The target is a DUF1330 domain-containing protein from Cytophagales.

Target sequence: MPPTQVYYTLLVYIREGQESIYQDYENKVLPLLPKYKGKLELRLKNSITSPNHPDEIHVVSFPTIADFEAYRNDPKRLSLARLFEASVAKAVLIQGIKVDSESSG

Starting nanobody, numbered sequentially along the chain: QVQLVESGGGLVQAGGSLRLSCAASGSINSKNEMGWYRQAPGKQRELVAAIIGEGGIIYADSVKGRFTISRDNAKNTVYLQMNSLKPGDTAVYYCNLLIDNGLFFDSYWGQGTQVTVSS

In silico complex, binder last:
């Protein structure tokens, strides 16, 4: 059977007033994805303000879990941890696989 | 679970020295960032020093040459050697650990230890 890509959904809750630092973080970390065969599949910004909803939702894919693990251990990515801490109040990461609508039965 | 316990704070005369320690419960990865922040009354918490990645070290400009951060991975402990202390170094000092959890980092903080530098 062909290998199944892995998908990671990140729910991001940005600290009040820290949007610009968050964007700086993302502008630096997202370009690292292709080095590890990663792809930003979707990036959504919450269009309706609610204190209980994430501010951004990202979907990222990798061909294998090993590729994801290589990305997470990238030294440049790890060096950006303080920008993340300064800008993000909470994050939730969900690992999954893509479900084909034809196979939903 | 990770818990951080700071020690080594106290009252010291200007020009003196203190050594802060922060012991982490559980196993920490040498690639996890550990560092020290401080917060003086009425001020925002600020970075003092951090050990990042594969041994990179960052210091705030205000402490360069006076403070030294180090880590003993066998003891899960980070240290801050503070020399040539000035009254402006008076603050609560907090240990921080950033654990990588994939696409994001979790932050852990100690309870803080008071450093007071008298003139």

All structures and binding outcomes described here are computed predictions, not measurements.

The first step makes three changes to the nanobody: A50D in CDR2, and N101Y and L103W in CDR3. Predicted affinity falls sharply. In the starting design, the binder's L103 sits in a hydrophobic pocket formed by target residues L10, V60, F68, Y71 and L93, while A50 and N101 only graze the target. Tryptophan may be too large for that pocket, but the variant cannot be placed reliably on the target, and no single change can be blamed. The starting design remains the current lead.

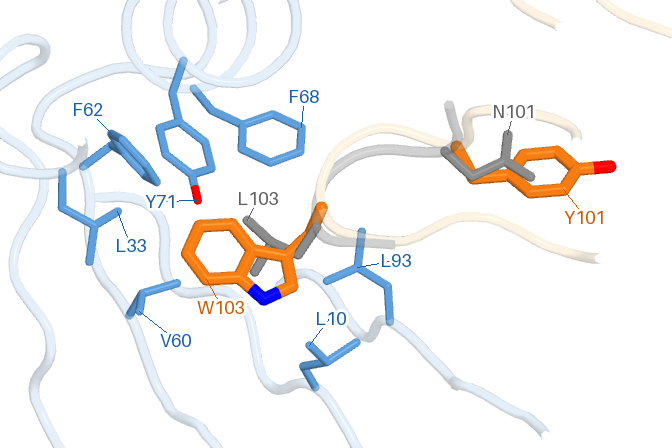
L103W and N101Y, with old side chains in gray, new ones in orange, and target residues including L10, V60, F68, Y71 and L93 in blue. Here and below, any dashes link polar atoms that lie close in one sampled model; some don't hold up in repeat predictions, and the text doesn't count them.

The second step combines M34P in CDR1, E54S in CDR2 and F105W in CDR3, giving a much better predicted binder. Where M34 has no lasting contact, P34 makes a backbone hydrogen bond to target R82, and S54 now brushes target L78. W105 keeps the phenylalanine's packing against target R77, A81 and F84, and its larger ring reaches Y25 in place of L78. Elsewhere, binder E33 trades its salt bridge with R82 for a backbone hydrogen bond, and framework Y37 also bonds to that arginine. Both the larger ring and the reorganized bonds could contribute. All three changes are carried forward.

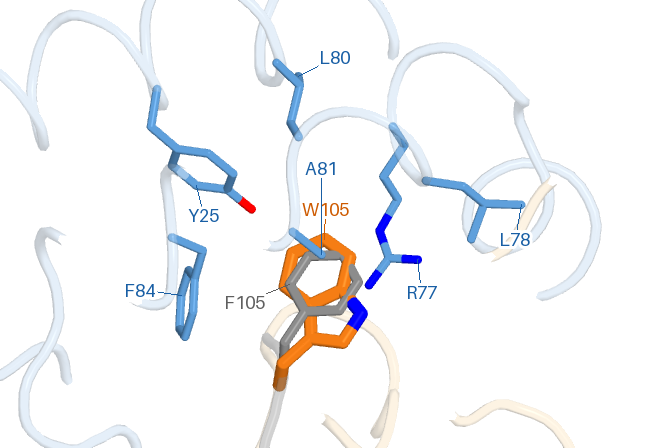
F105W among target residues Y25, R77, L78, A81 and F84.

With I58R in CDR2, predicted affinity is essentially unchanged. The isoleucine makes no stable contact, and the longer arginine only just reaches target S79 and R82. Binder E33 recovers its salt bridge with R82, to no evident net benefit. The current lead keeps I58.

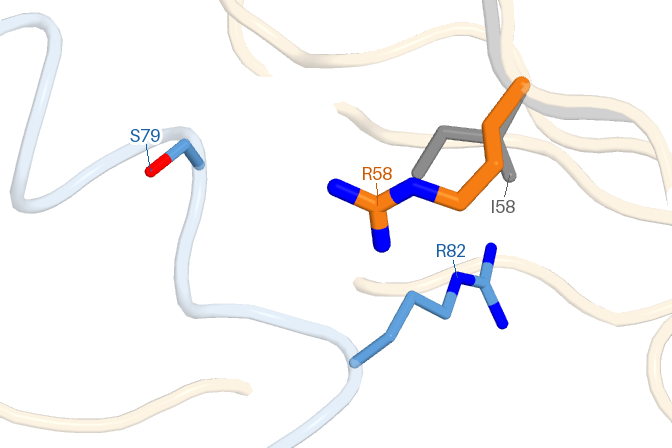
I58R with target residues S79 and R82.

The next change, I52D, is also in CDR2, and the variant is predicted to bind more tightly. Both side chains rest against target S79, and binder L103 loses a contact with target Y8, so the contacts do not explain the gain. One possibility is that a small acidic residue suits this polar spot, near the target's R82, better than a hydrophobic one. D52 joins the current lead.

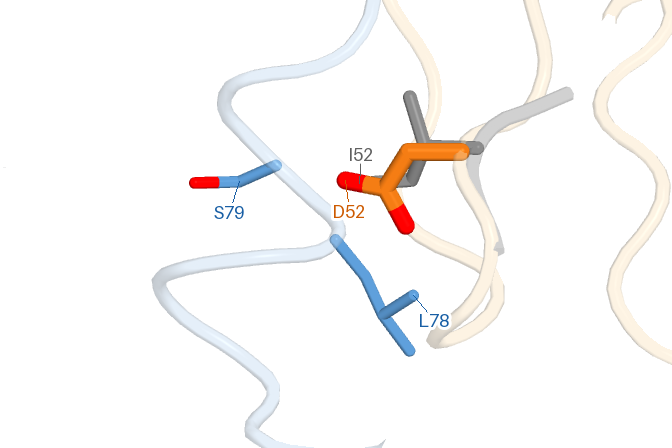
I52D beside target residues L78 and S79.

Pairing G102E with S107T in CDR3 gives a much poorer predicted binder. G102 makes a backbone hydrogen bond to target R77, whereas E102 bonds to target R72 and leans on L93. Binder D100 loses its own backbone bond and packing with R72, and T107 moves into fuller contact with target E85. The glutamate probably disturbs a turn that glycine accommodates easily, although the two changes are not tested separately. Neither is kept.

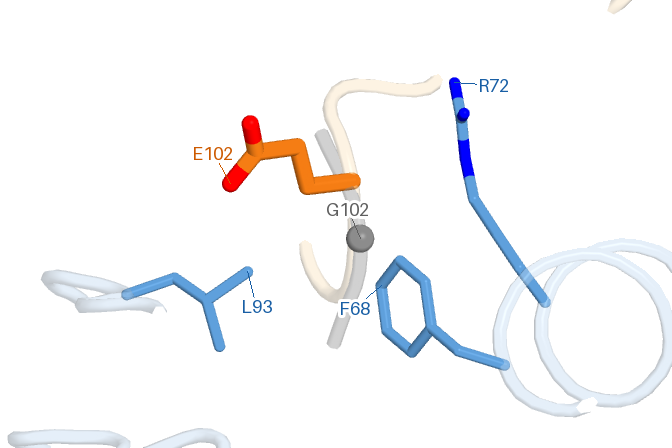
G102E with target residues F68, R72 and L93.

D100N replaces a CDR3 acid with its amide, and predicted affinity holds about level. D100 forms salt bridges with target R72 and R77. N100 gives these up but hydrogen-bonds to R77 and to the backbone of R72, while still packing against R72. This suggests that a neutral group of the same shape can stand in for the charge. The current lead is unchanged.

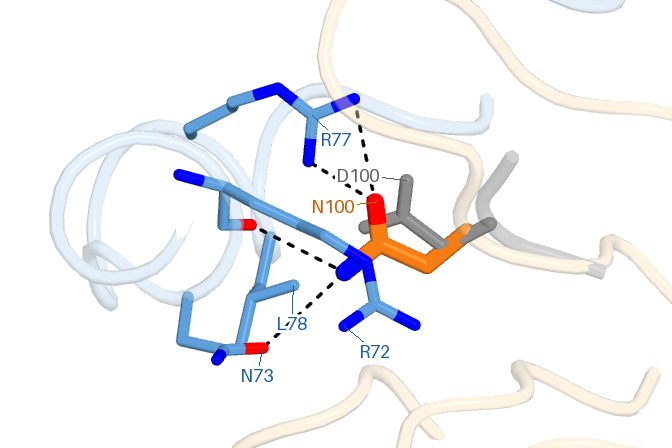
D100N with target residues R72, N73, R77 and L78.

The following step makes P34Y in CDR1 and N96D in CDR3. The variant is predicted to bind far more weakly. Y34 preserves the backbone hydrogen bond to target R82, and D96 turns the asparagine's hydrogen bond with R82 into a salt bridge. However, D96 also lies close to the like charge of target E85, and binder D52 loses contact with target S79. Repulsion may outweigh the new ion pair, or replacing the proline may reshape CDR1. Both changes are dropped.

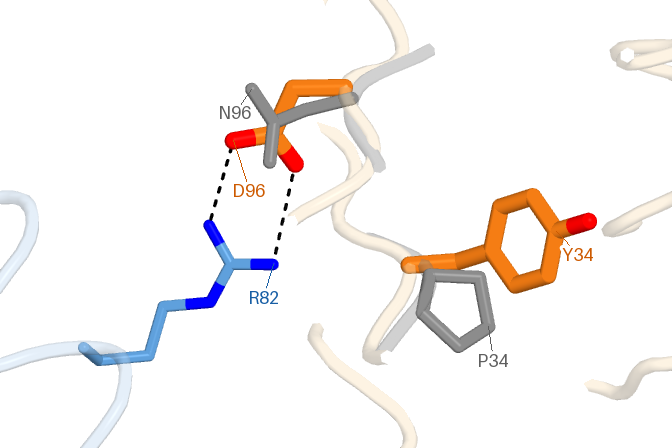
N96D and P34Y around target R82.

K31S in CDR1 comes next, together with L103F and W105V in CDR3. Predicted affinity drops steeply, and the model finds no dependable binding arrangement. In the current lead, K31 only skims target R72 and N73, but L103 occupies the hydrophobic pocket and W105 covers target Y25, R77, A81 and F84. Enlarging one of these anchors while shrinking the other plausibly spoils the fit of the loop. The current lead stands.

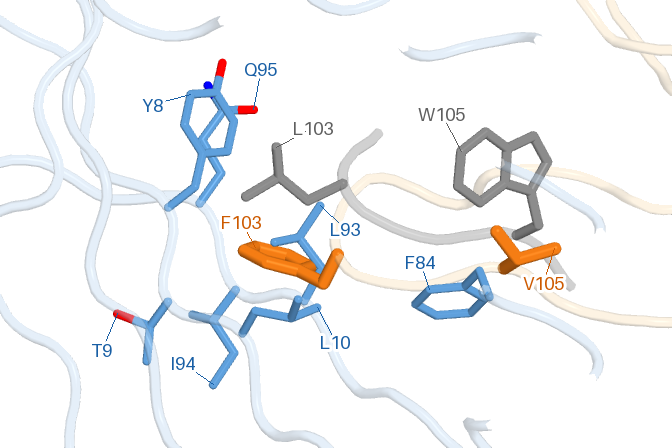
L103F and W105V, with the variant laid onto the earlier design's pose, near target residues including Y8, L10, F84 and L93.

D100W puts a large aromatic residue into CDR3 and yields a much poorer predicted binder. The tryptophan lies against target R72, N73 and L78 and hydrogen-bonds to N73, but the salt bridges with R72 and R77 are gone. Its neighbors suffer too: binder G102 loses its bond to R77, and binder L103 loses contact with target L10 and Y71. The new packing seems to come at the cost of the loop's seating, and the change is discarded.

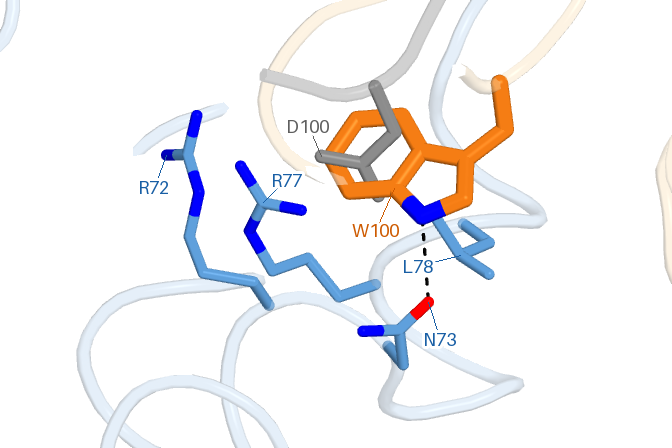
D100W with target residues R72, N73, R77 and L78.

With D100T at the same position, predicted affinity falls, though less severely. Threonine makes only glancing contact with target R72 and replaces none of the aspartate's polar interactions. The backbone bond to target R77 also passes from binder G102 to L103. Taken with the asparagine and tryptophan variants, this suggests that position 100 needs a compact polar group able to reach both arginines. D100 stays in the current lead.

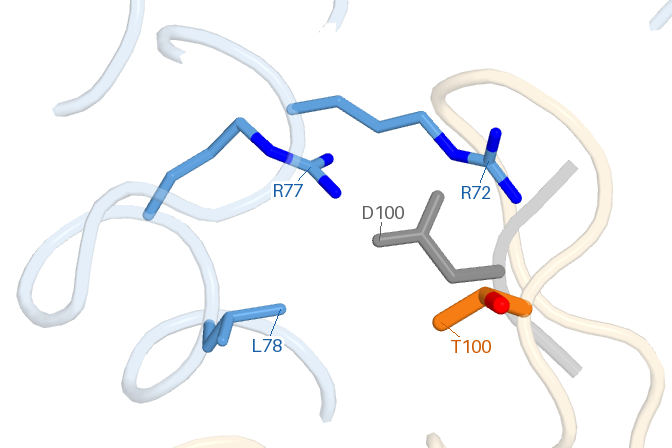
D100T with target residues R72, R77 and L78.

Another step combines G53P in CDR2 with D100N and F104Y in CDR3, and the result is predicted to bind much more weakly. P53 presses on target L78, which the glycine hardly reaches. N100 hydrogen-bonds to target R72, N73 and R77, and Y104 retains the phenylalanine's contacts with target L10, F84, A91 and L93. These contacts show no obvious defect. Since D100N alone is neutral, suspicion falls on the proline constraining CDR2 or on the tyrosine bringing a hydroxyl into a hydrophobic site. This combination is not kept.

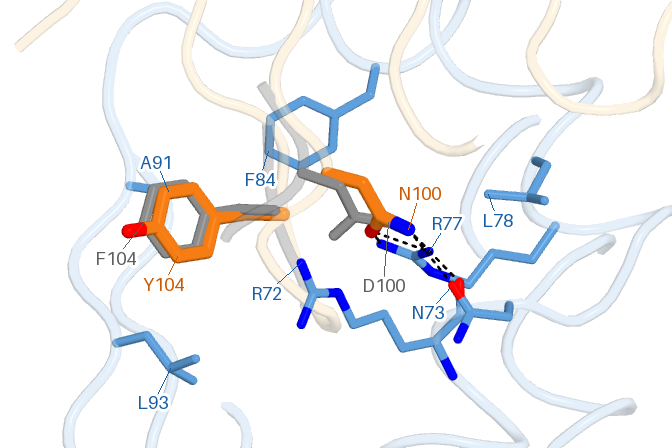
F104Y and D100N with target residues including R72, N73, R77, F84, A91 and L93.

G53Y is then tried alone in CDR2. Predicted affinity falls a long way. The tyrosine packs against target P75, L78 and S79 and hydrogen-bonds to the backbone of P75, which is far more than the glycine does, so the contacts do not account for the loss. The loop may depend on a backbone shape that glycine favors, an idea that also fits the variant containing G53P. The current lead keeps G53.

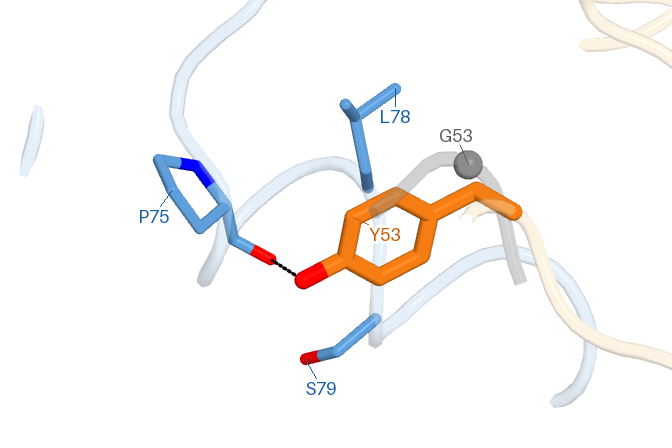
G53Y with target residues P75, L78 and S79.

D52E in CDR2 and G102A in CDR3 each add one carbon, and together they make a poorer predicted binder. E52 still rests on target S79, while A102 keeps the backbone bond to target R77 and adds contact with F68. Again the contacts offer no clear cause. The methyl group may strain the CDR3 turn, or the longer acid may sit less well beside S79. Neither change is carried forward.

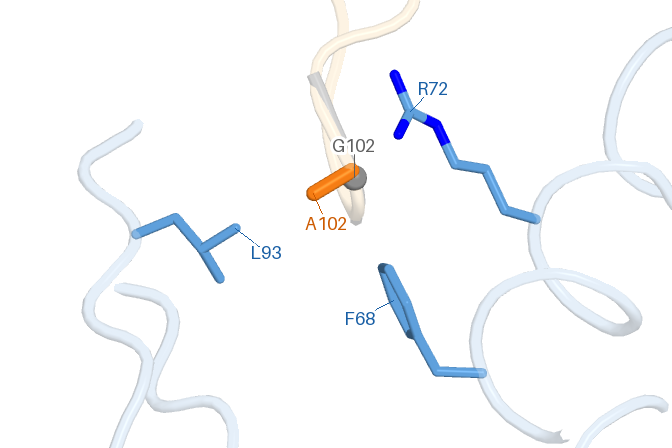
G102A with target residues F68, R72 and L93.

N101G removes a side chain from CDR3, and predicted affinity rises. Position 101 only brushes target R72 and L93 with either residue, but nearby binder L103 gains contact with target Y8. The benefit is therefore probably indirect, with glycine letting the loop turn more easily and settle the leucine into its pocket. This variant becomes the current lead.

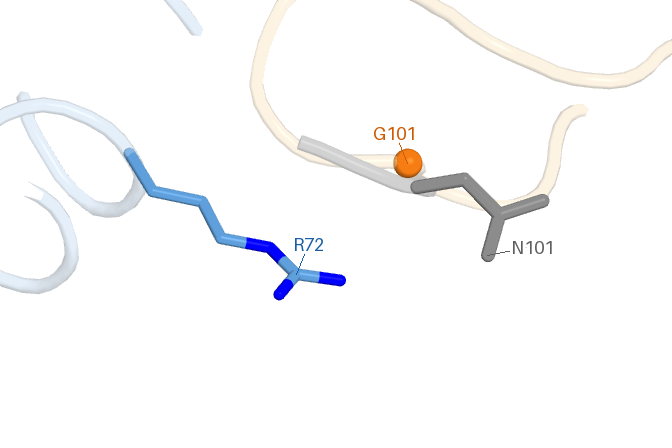
N101G beside target R72.

The next step alters each loop, with K31F in CDR1, G53E in CDR2 and W105Y in CDR3. It is a far poorer predicted binder, for which no reliable complex emerges. In the current lead, K31 and G53 lie at the fringe of the interface near target L78, while W105 spans target Y25, R77, A81 and F84. Losing G53 is a plausible cause given the earlier steps, but the smaller ring at 105 or the phenylalanine at 31 could also matter. All three are dropped.

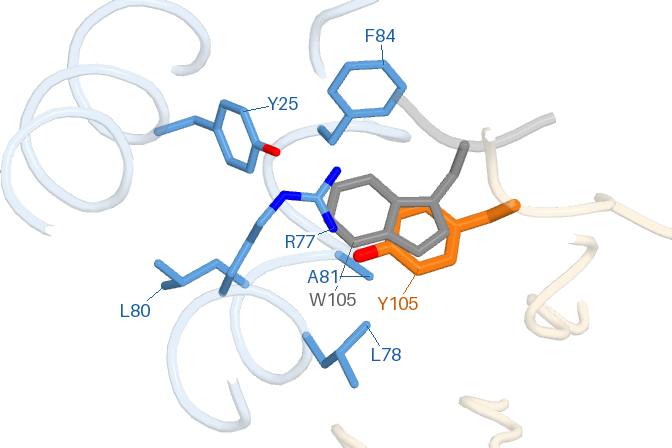
W105Y among target residues Y25, R77, L78, A81 and F84.

When K31A in CDR1 is paired with L103Y in CDR3, predicted binding becomes much weaker. A31 loses the lysine's faint contacts with target N73 and L78. Y103 touches most of the leucine's pocket, though not target Y8, and adds a backbone bond to target R77. Meanwhile binder D100 loses its backbone bond and packing with target R72, and framework L47 loses contact with target R82. The bulkier, more polar ring may fit only by displacing other parts of the binder. The current lead is retained.

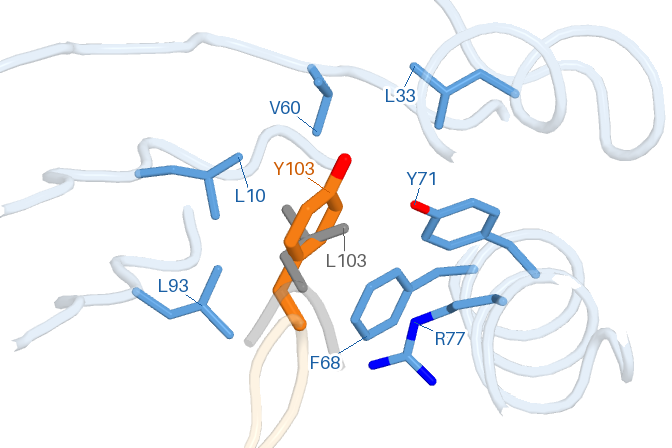
L103Y with target residues including L10, V60, F68, Y71, R77 and L93.

E33W in CDR1 and D52T in CDR2 together lower predicted affinity greatly. W33 keeps the backbone bond to target R82 and adds packing against L78 and A81, but T52 no longer holds contact with target S79. Binder A50, S54 and L103 also lose contacts with target R82, P75 and L10, respectively. The tryptophan may push the neighboring loops out of place, and giving up D52, which is beneficial on its own, may add to the cost. Neither change is kept.

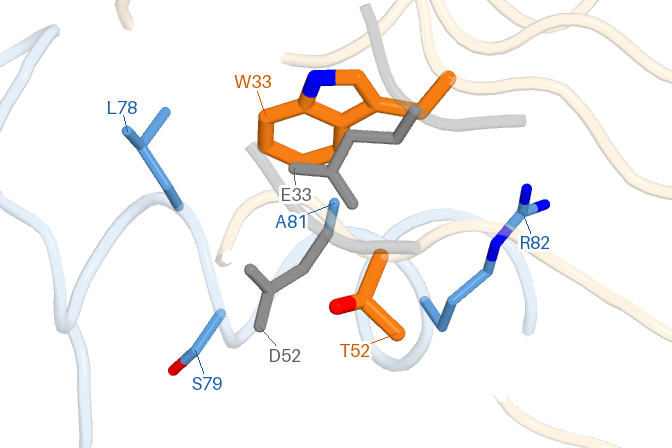
E33W and D52T with target residues L78, S79, A81 and R82.

I58R in CDR2 and D100N in CDR3 now return as a pair, and the variant is predicted to bind more tightly. N100 exchanges the aspartate's salt bridges for hydrogen bonds with target R72, N73 and R77, while R58 makes no lasting contact. Binder E33 gains a salt bridge with target R82 and binder F104 a backbone bond to R77, although binder P34 and A50 lose contacts with R82 and L103 loses target L10. Each change is neutral alone on an earlier lead, so the gain may depend on their combination or on intervening changes such as N101G. Both enter the current lead.

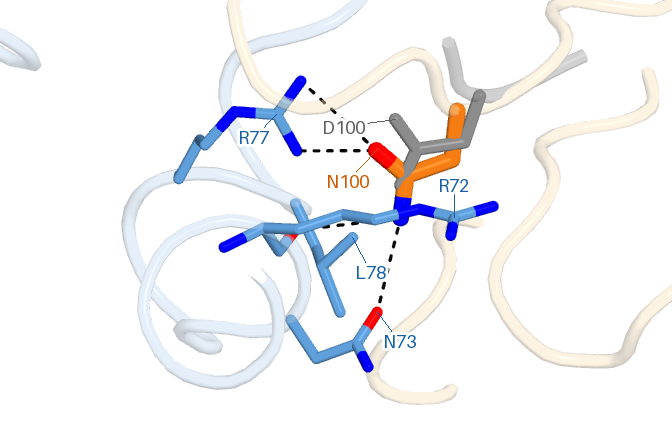
D100N with target residues R72, N73, R77 and L78.

E33D shortens an acidic side chain in CDR1 and leaves predicted affinity about the same. D33 retains both the salt bridge and the backbone hydrogen bond with target R82, and its packing shifts from R82 to A81. Either acid appears able to serve this arginine. The current lead keeps E33.

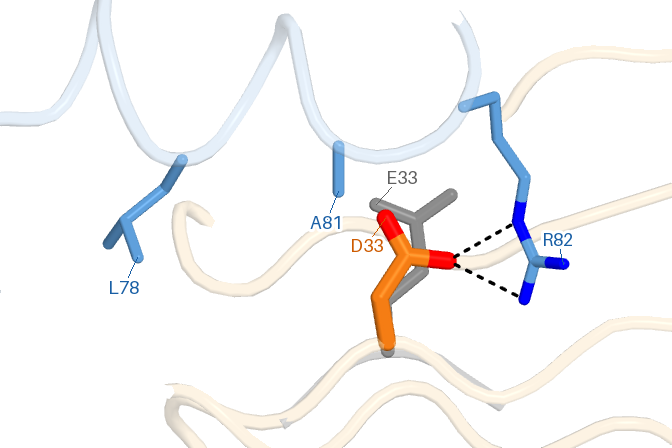
E33D with target residues L78, A81 and R82.

The best design overall carries M34P, I52D, E54S, I58R, D100N, N101G and F105W. It is a much better predicted binder than the starting nanobody, and its interface is modeled with confidence.

Final sequence: QVQLVESGGGLVQAGGSLRLSCAASGSINSKNEPGWYRQAPGKQRELVAAIDGSGGIRYADSVKGRFTISRDNAKNTVYLQMNSLKPGDTAVYYCNLLINGGLFWDSYWGQGTQVTVSS

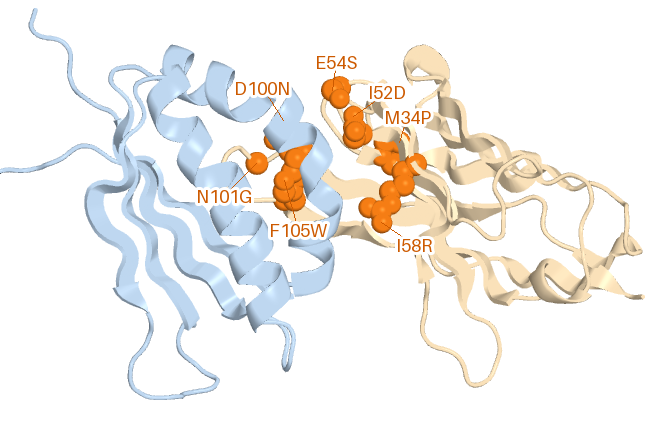
The whole final complex, with the target in pale blue, the binder in pale orange, and side chains that differ from the start as orange spheres.

The predictions favor a binder whose CDR3 lays hydrophobic side chains into the target's nonpolar surface. Binder L103 fits among target Y8, V60, F68, Y71 and L93, binder F104 covers target L10, F84, A91 and L93, and binder W105 lies along target R77, L78, A81 and F84 while hydrogen-bonding to Y25. Just ahead of these anchors, position 100 is best served by asparagine or aspartate, either of which engages target R72 and R77. Glycine is favored at binder positions 101 and 102, probably because it lets the loop turn into the pocket.

The other focus is target R82, which the binder surrounds with an acid at 33, hydrogen bonds from Y37 and N96, and packing from L47 and L98. The favored designs also carry proline at 34 and small residues in CDR2, with D52 against target S79, glycine at 53, and S54 against target P75.

The predictions disfavor tryptophan or threonine at binder position 100 and tyrosine at 53. Less certainly, since these changes appear only in combinations, they also disfavor other replacements of G53, aromatic residues at 103, tyrosine at 104, smaller residues at 105, a side chain at 102, and an acid at 96 close to target E85. Added contact alone is a poor guide on this target: bulky residues often touch more of its surface while predicted affinity falls.